# A minibinder for a bacterial corrinoid adenosyltransferase

Target sequence: MFKIYTKQGDKGLTGLADGSRISKDDPAIELVGALDELNASFGVARVFTHTWLEPVSKMPRATLESILIALQDDLFYLGALCARGRFQRGFDITQRIEYWEKVIDGIEAQLTPLRHFILPGGSRVAALIHVSRAVCRRTERLAVHIQKQQPDVFPKGVVPFLNRLSDLLFVLARWVNKIRRVPDVEWPLV

Starting binder sequence: MSLKEIREILKKIRSGLSEGEIEKIVRLSGGKLSRKDVVKKVRDALVLAKIANMIQAEKVKDDPEENKLAKEIEKEIEEIYDIVKALE

Predicted complex (target, then binder):
């Protein structure tokens, strides 16, 4: 019988995807943990897209769900890449960044230009996406820190991917409010 | 992308959506694509097609003929999405 717990983690050690064990305070482990948190936050958002059954047309809701699933897939591969695991190939981070840029452009084309800053909020799902964006921005800062410490080994594309993901989440939250017919919460000019 | 271009993309996607056609694509890729990779590529393409259709539908909302086409395309996307979900 396989136990879900091994007690090795109780001593502050954890396993990497390549089978090595390092301290839990290692920056690579922190980055993987932050990516896991970000992934989980998309899972929460997906649950709430199903639970909040207002008369939103099924096509925008299905589109949002597909985007969140694809983001979770990408974050799984990104986490494996950052952990130096054997997990890949079929994950081209440059190609994924380009894909998400197309999605951003398409979503942004449906939005009115902003005149003011926006408070994170609006509908329940938009609020959750804003939380995800805050986690994403913190994760990016951690990735930047690690990249500076280990420039020759840290995978290229991780920082650009997280930066682009932050952009995507911003426009996605606005889009969710639009399709839910809930206005964005604007920050007054003064 | 025009509504006609969106429809042509959807026709190509639908024609390849069977286990036999997916397995053929996987085999012809020479191991570069798994079955899961093929299904993911279709899902990604459907996201873009849906966004493009929503953009075009808004642009042509006052043209009855084009608006009807946009709604037909929306239904076709929904049908393909259900097929993709069943393959996942």
């Amino acid at each position: 019988m396989f136990k879900i717990y091994t007690k090795q983690g109780d001593k502050g050690l954890t396993g990497l995807a390549d089978g090595s064990r390092i301290s839990k305070d290692d920056p690579a482990i922190e980055l993987v943990g932050a990516l896991d948190e970000l992934n989980a936050s998309f899972g929460v958002a997906r649950v709430f897209t199903h639970t909040w059954l207002e008369p939103v047309s099924k096509m925008p809701r299905a589109t949002l769900e597909s985007i969140l699933i694809a983001l979770q897939d990408d974050l799984f591969y990104l986490g494996a890449l950052c952990a130096r695991g054997r997990f890949q190939r079929g994950f081209d981070i440059t190609q994924r960044i380009e894909y998400w840029e197309k999605v951003i452009d398409g979503i942004e084309a449906q939005l009115t230009p902003l005149r003011h800053f926006i408070l994170p909020g609006g509908s329940r799902v938009a609020a959750l996406i804003h939380v995800s964006r805050a986690v994403c921005r913190r994760t990016e800062r951690l990735a930047v820190h690690i990249q500076k410490q280990q420039p020759d080994v840290f995978p290229k594309g991780v920082v650009p991917f997280l930066n682009r993901l932050s952009d995507l989440l911003f426009v996605l939250a606005r889009w969710v409010n639009k399709i839910r017919r809930v206005p964005d919460v604007e920050w007054p000019l003064v | 992308m025009s509504l006609k271009e969106i429809r042509e993309i959807l026709k190509k996607i639908r024609s390849g959506l069977s286990e036999g056609e997916i397995e053929k694509i996987v085999r012809l890729s020479g191991g570069k694509l798994s079955r899961k990779d093929v299904v993911k590529k279709v899902r990604d393409a459907l996201v873009l097609a849906k966004i493009a259709n929503m953009i075009q539908a808004e642009k042509v909302k006052d043209d009855p003929e084009e608006n009807k086409l946009a709604k037909e395309i929306e239904k076709e996307i929904e049908e393909i999405y259900d097929i993709v979900k069943a393959l996942e």

The site was a mostly helical face of the target, with a nonpolar stretch running from Met59 past Ile67 to Val103, and the charged Asp73 and Arg96 at one end. The binder laid helix 3 along this face, while helix 4 reached the target's Lys58, Met59 and Ala62. All structures and binding outcomes here were computed, not measured. Each variant was built on the best design so far, the incumbent, and compared with it.

## Helices 3 and 4 and the target's Met59 patch

K41R+I80V changed two binder residues with no steady target contact. The variant was predicted to lose a great deal of affinity. It could not be placed confidently on the target, which the old contacts did not explain.

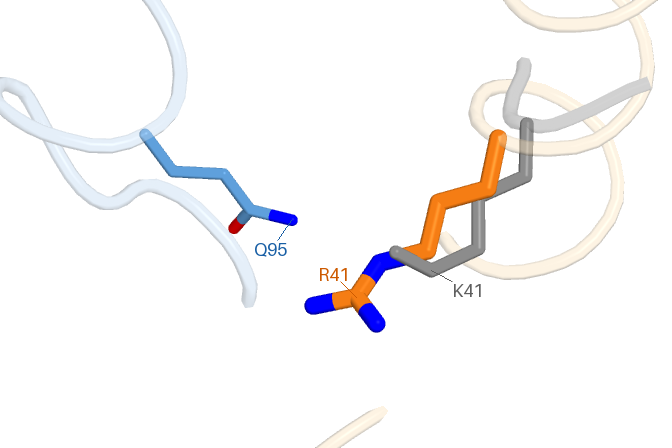
K41R near the target's Gln95, with the old side chain in gray, the new one in orange and target residues in blue. Dashes in these pictures mark polar contacts in a single prediction; the text goes by what most predictions agree on, which may be fewer bonds.

K41R+K50M paired the same arginine with a change at Lys50, which had packed against the target's Met59 and Thr63. Binding-wise, the variant was predicted to be much improved, and it became the incumbent. Met50 kept both contacts and added Ala62, the binder's Ile51 reached the target's Ile107, and Arg41 made no steady contact. Removing a charge from a largely nonpolar patch plausibly helped, although neither change was tested alone.

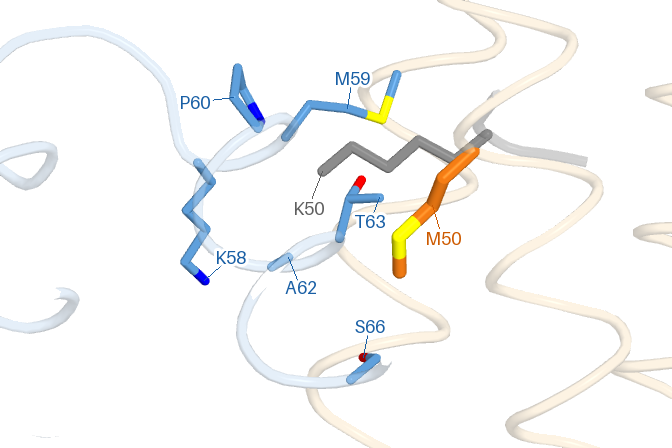
K50M among the target's Met59, Ala62 and Thr63.

I77F+E78T altered helix 4, where Ile77 touched the target's Met59 and Glu78 its Lys58. Swapping in the pair left an about equally good binder in the model, so the incumbent stayed. Each new residue kept its predecessor's partner, suggesting that this edge accepted varied side chains.

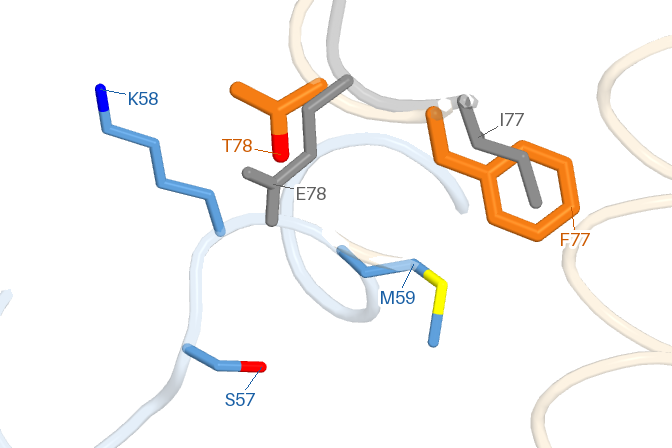
I77F+E78T beside the target's Lys58 and Met59.

## The charged end and the helix 4 edge

R43V+D44F replaced two charged binder residues. Arg43 had formed a salt bridge with the target's Asp73 and packed on Ser66, Ile69 and Ala70. Asp44 had formed one with Arg96, and met Tyr99 through packing and a backbone hydrogen bond. The mutant was expected to bind far less avidly than the incumbent and was dropped. No reliable pose emerged, probably because nonpolar side chains could not satisfy either target charge.

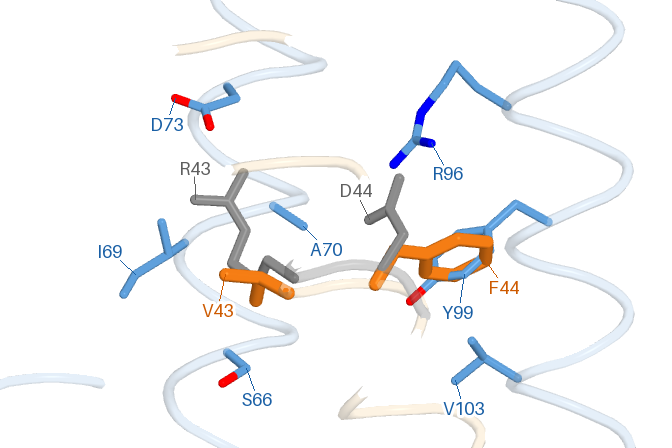
R43V+D44F laid onto the earlier design's pose, near the target's Asp73, Arg96 and Tyr99.

E74V+E78M removed two binder glutamates, which touched the target's Met59 and Lys58 respectively. Computed affinity stayed about level, and the incumbent was retained. Val74 still met Met59 and Met78 spread over Lys58, Met59 and Ala62, but the binder's Asp82 lost its salt bridge to Lys58. The extra packing may only have offset that loss.

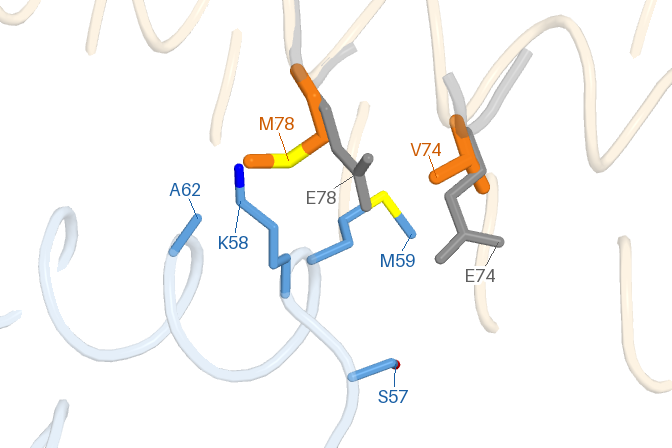
E74V+E78M next to the target's Lys58, Met59 and Ala62.

Y81R+E88D changed the binder's Tyr81, which packed on the target's Ala62 and hydrogen-bonded to Glu65, and Glu88, which grazed Ile69. The variant was predicted to lose affinity and was set aside. Arg81 kept Ala62 but bonded to Ser66 instead, and Asp88 had no steady partner. The binder's Arg43 lost Ser66, while its Glu78 and Asp82 lost Lys58, so the arginine may have unsettled the surrounding contacts.

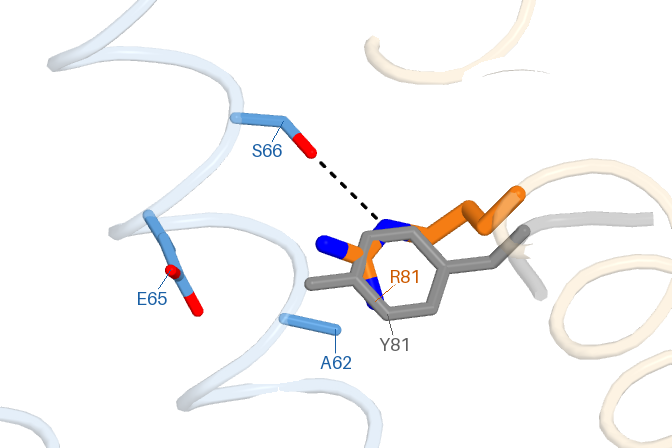
Y81R with the target's Ala62, Glu65 and Ser66.

N53Q+E78D lengthened the binder's Asn53, which lay against the target's Met59, and shortened Glu78, against Lys58. Predicted binding was essentially unchanged, and neither change was kept. Both contacts persisted, as might be expected when length changed but chemistry did not.

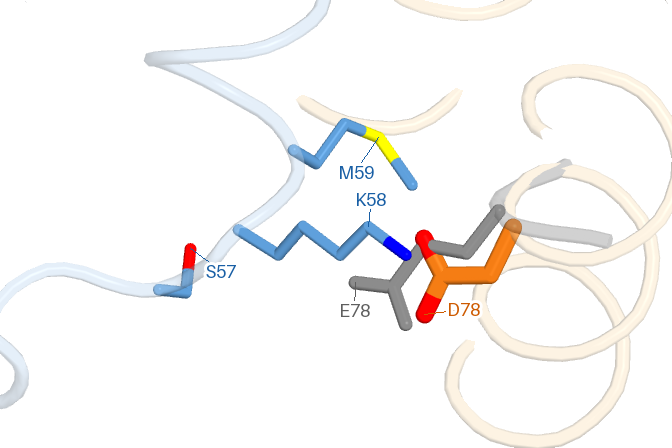
E78D near the target's Lys58 and Met59.

## The nonpolar face of helix 3

I51T+E74Y changed the binder's Ile51, seated on the target's Val103, Gly106 and Ile107, and Glu74, on Met59. Swapping these in gave a much weaker binder by prediction, and the incumbent stood. Thr51 only brushed Thr63, Val103 and Ile107, whereas Tyr74 kept Met59 and added a hydrogen bond to Ser57. The binder's Lys40 gained a salt bridge to the target's Asp74 but approached the like-charged Arg96. The likeliest cause was that small, polar threonine underfilled a hydrophobic spot.

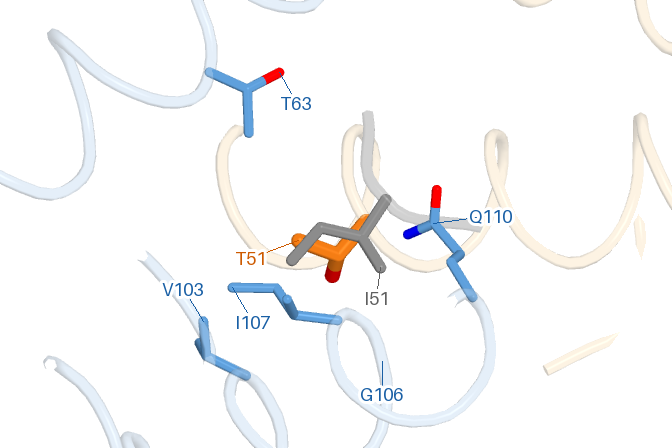
I51T facing the target's Thr63, Val103 and Ile107.

V47F+M54I altered the binder's Val47, which packed on the target's Ser66 and Ile67, and Met54, which touched Met59, Pro60, Thr63 and Trp175. The mutant was expected to bind far less avidly and was discarded. Its placement on the target was uncertain. Phenylalanine may have been too bulky for the valine's space, or branched isoleucine may have lacked methionine's flexible reach.

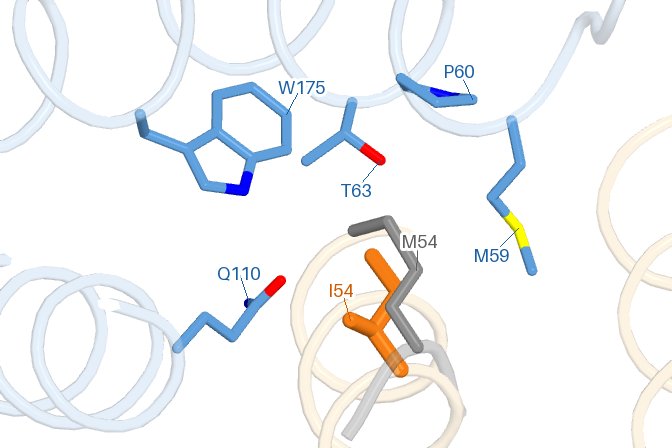
M54I laid onto the earlier design's pose, near the target's Met59, Pro60, Thr63 and Trp175.

## The target's Arg96, Tyr99 and Met59

D44T+E74Q removed the binder's charges at Asp44, partner of the target's Arg96 and Tyr99, and Glu74, next to Met59. Modelled affinity fell steeply, and the incumbent remained. Thr44 held Tyr99 but made no salt bridge, Gln74 kept Met59, and the binder's Ile51 lost Ile107. Since an earlier variant had tolerated an uncharged residue at 74, the missing bridge to Arg96 was the stronger suspect.

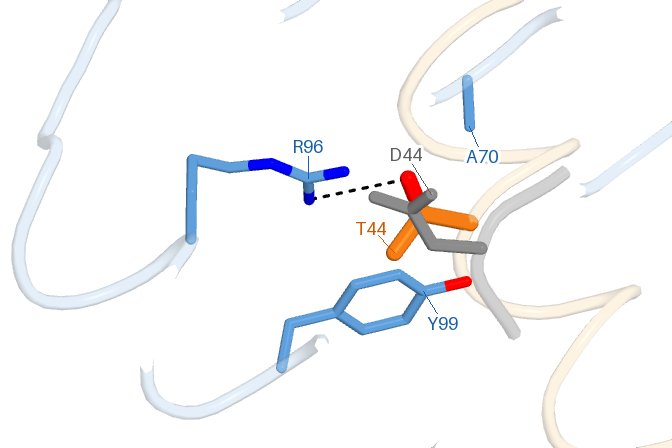
D44T beside the target's Arg96 and Tyr99.

V42L+N53F changed the binder's Val42, which had no steady target contact, and Asn53, which touched Met59. The variant was predicted to gain affinity and became the incumbent. Phe53 packed on Met59, while Leu42 still lacked a target partner. The binder's Lys40 gained a salt bridge to Asp73 and Ile51 reached Thr63, though Arg43 lost Ile69 and Asp82 its bridge to Lys58. An aromatic ring plausibly suited the methionine better than an amide, but the two changes were not separated.

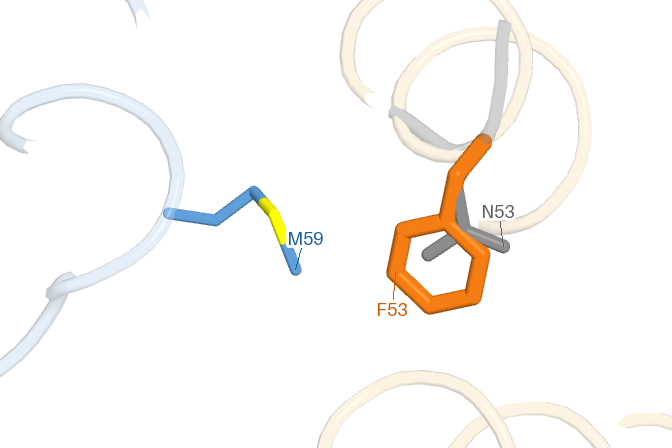
N53F against the target's Met59.

D44T+L48I again replaced the binder's Asp44, along with Leu48, which spanned the target's Tyr99, Lys102 and Val103. Binding-wise, the variant was predicted to be impaired, and it was not kept. Thr44 again lacked the Arg96 bridge, and Ile48 touched only Tyr99. The binder's Arg43 traded Ala70 for Ile69, and Ile51 lost Thr63. Both the missing charge and isoleucine's different branching could have contributed.

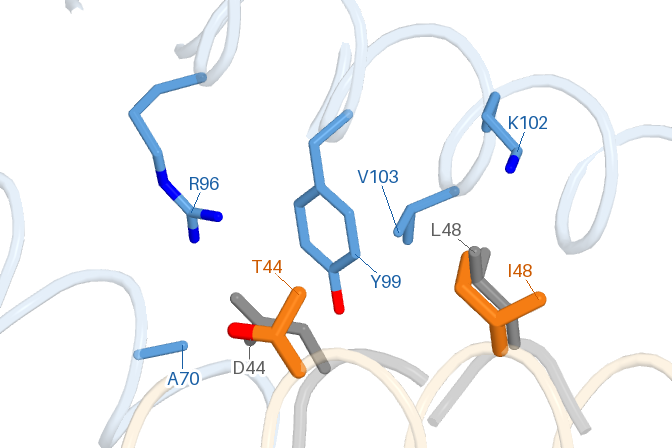
D44T+L48I with the target's Arg96, Tyr99, Lys102 and Val103.

D44I+K85R changed Asp44, bridged to the target's Arg96, and the binder's Lys85, which paired with Glu65 close to the like-charged Arg46. Swapping in the pair left a far weaker binder in the model, so the incumbent held. Arg85 reproduced the lysine's contacts. Ile44 kept Tyr99 and packed on Arg96 without a salt bridge, while the binder's Lys40 lost its bridge to Asp73 and Leu48 lost Val103. Nonpolar contact with Arg96 appeared to be no substitute for charge pairing.

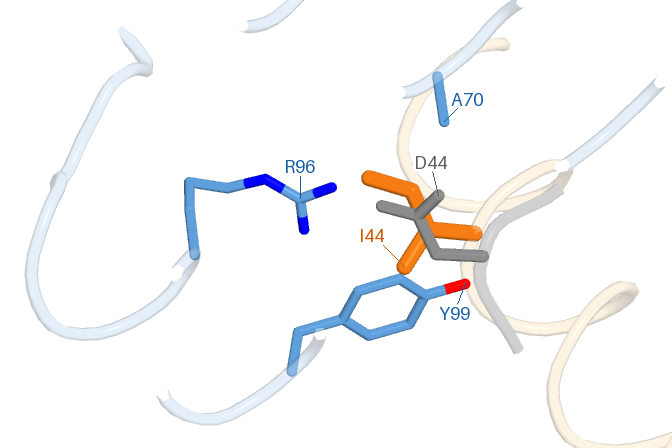
D44I next to the target's Arg96 and Tyr99.

## The ends of the site and the binder's scaffold

M50A+I55F shrank the binder's Met50, on the target's Met59, Ala62 and Thr63, and enlarged Ile55, on Gly106 and Gln110. The mutant was expected to bind about as well as the incumbent, which stayed. Ala50 touched only Thr63, and Phe55 met Ala109 and Gln110. The binder's Ile51 gained a backbone hydrogen bond to Gln110 and Glu78 bonded to the Met59 backbone, while Val47 lost Ser66 and Ile51 lost Thr63. Gains may have balanced losses, or being uncharged at 50 may have mattered more than being large.

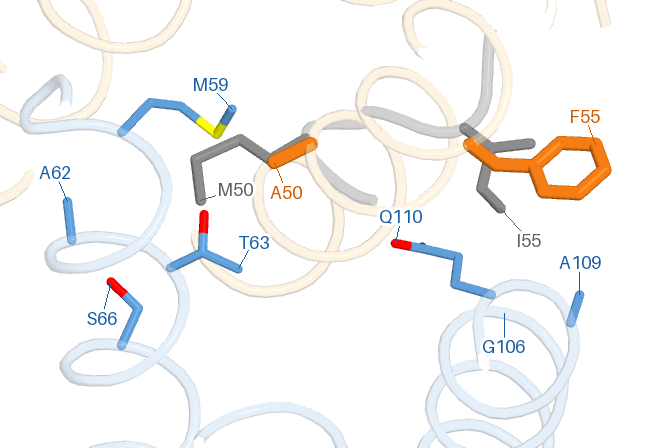
M50A+I55F with the target's Met59, Thr63, Ala109 and Gln110.

V26M+I83E changed binder residues in helices 2 and 4, neither in steady contact with the target. Predicted affinity stayed roughly level, and the changes were not carried forward. The new residues also made no steady contact, which probably explained the indifference, although the binder's Ile51 slipped off Thr63.

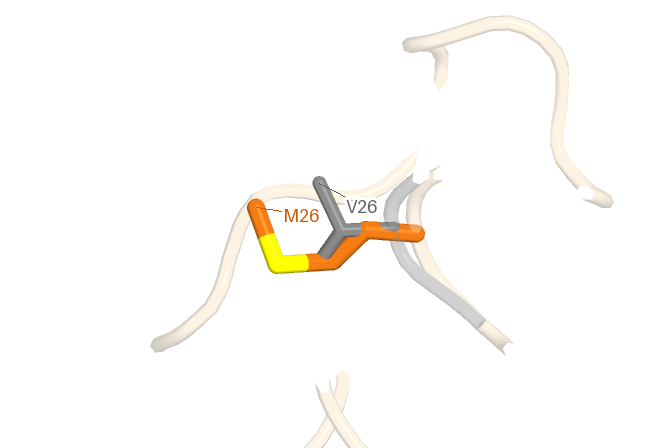
V26M, with no target residue close enough to be drawn.

R43D+Y81T reversed the charge of the binder's Arg43, which bridged to the target's Asp73 and packed on Ser66 and Ala70, and trimmed Tyr81, which met Ala62 and Glu65. The variant was predicted to lose affinity and was dropped. Asp43 merely grazed Ser66, as Thr81 did Ala62. The binder's Lys36 picked up Asp73, and Lys40 gained the target's Asp74 but neared Arg96 and lost its hydrogen bond to Tyr77. These new pairings apparently could not make up for two shortened side chains.

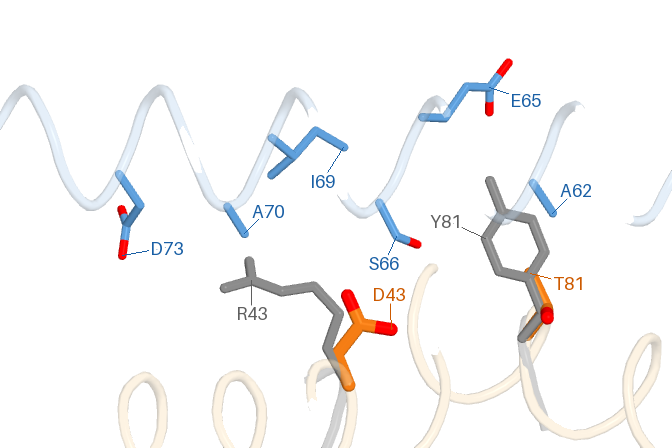
R43D+Y81T near the target's Ala62, Glu65, Ser66 and Asp73.

R41Y+D44P changed the binder's Arg41, which by now brushed the target's Gln95, and Asp44, the partner of Arg96 and Tyr99. Modelled binding was severely impaired, and the incumbent stayed. Tyr41 bonded to the backbone of Arg89 and packed on Gly90. Pro44 kept Tyr99 but not Arg96, and the binder's Lys40 lost its bridge to Asp73. The missing acid was again a likely cause, and proline may also have strained helix 3.

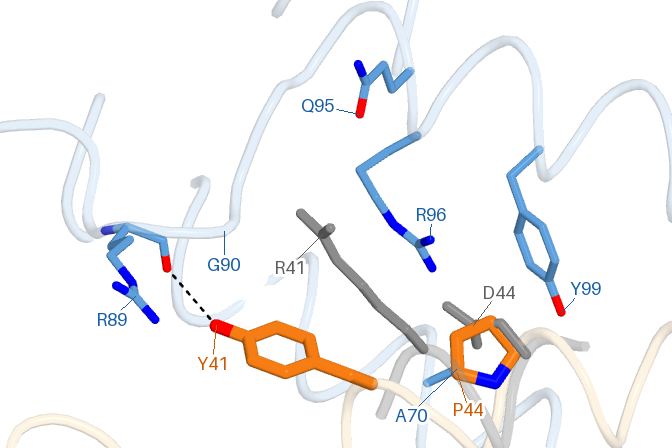
R41Y+D44P with the target's Arg89, Gly90, Arg96 and Tyr99.

## The whole interface

The best design carried K41R+V42L+K50M+N53F. It had a confidently modelled interface and was predicted to bind far better than the starting binder.

Final binder sequence: MSLKEIREILKKIRSGLSEGEIEKIVRLSGGKLSRKDVVKRLRDALVLAMIAFMIQAEKVKDDPEENKLAKEIEKEIEEIYDIVKALE

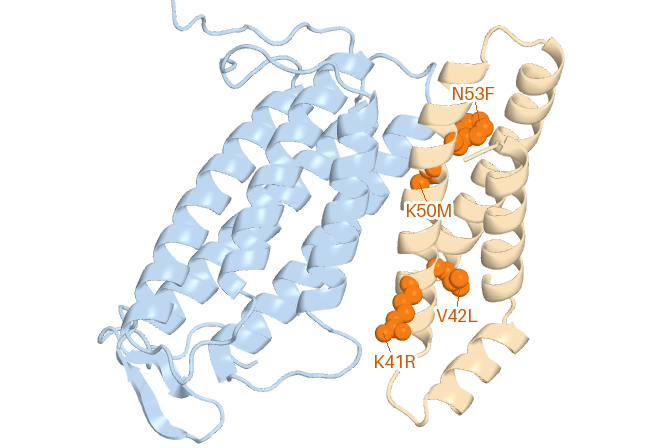
The final complex, with the target in pale blue, the binder in pale orange and side chains that differ from the start as orange spheres.

The predictions favored a helix with complementary charges at one end and close nonpolar packing along the rest. Every change came in a pair, so preferences at single positions remained inferences. The most consistent was for an acid at binder position 44, facing the target's Arg96: every variant with threonine, isoleucine, phenylalanine or proline there fared worse. The target's Asp73 appeared to want positive partners, supplied by the binder's Arg43 and Lys40.

Along the nonpolar face, the predictions favored keeping the binder's small Val47, its Leu48 and Ile51, and the long, flexible Met54. Around the target's Met59, they favored a nonpolar residue at binder position 50 and an aromatic one at 53. On helix 4, the binder's Tyr81 suited the target's Ala62 and Glu65 and seemed worth retaining, while positions 77 and 78 were permissive. The changes to avoid were those that broke the central salt bridges, put a small polar residue at 51, or reshaped the closely fitted side chains of helix 3.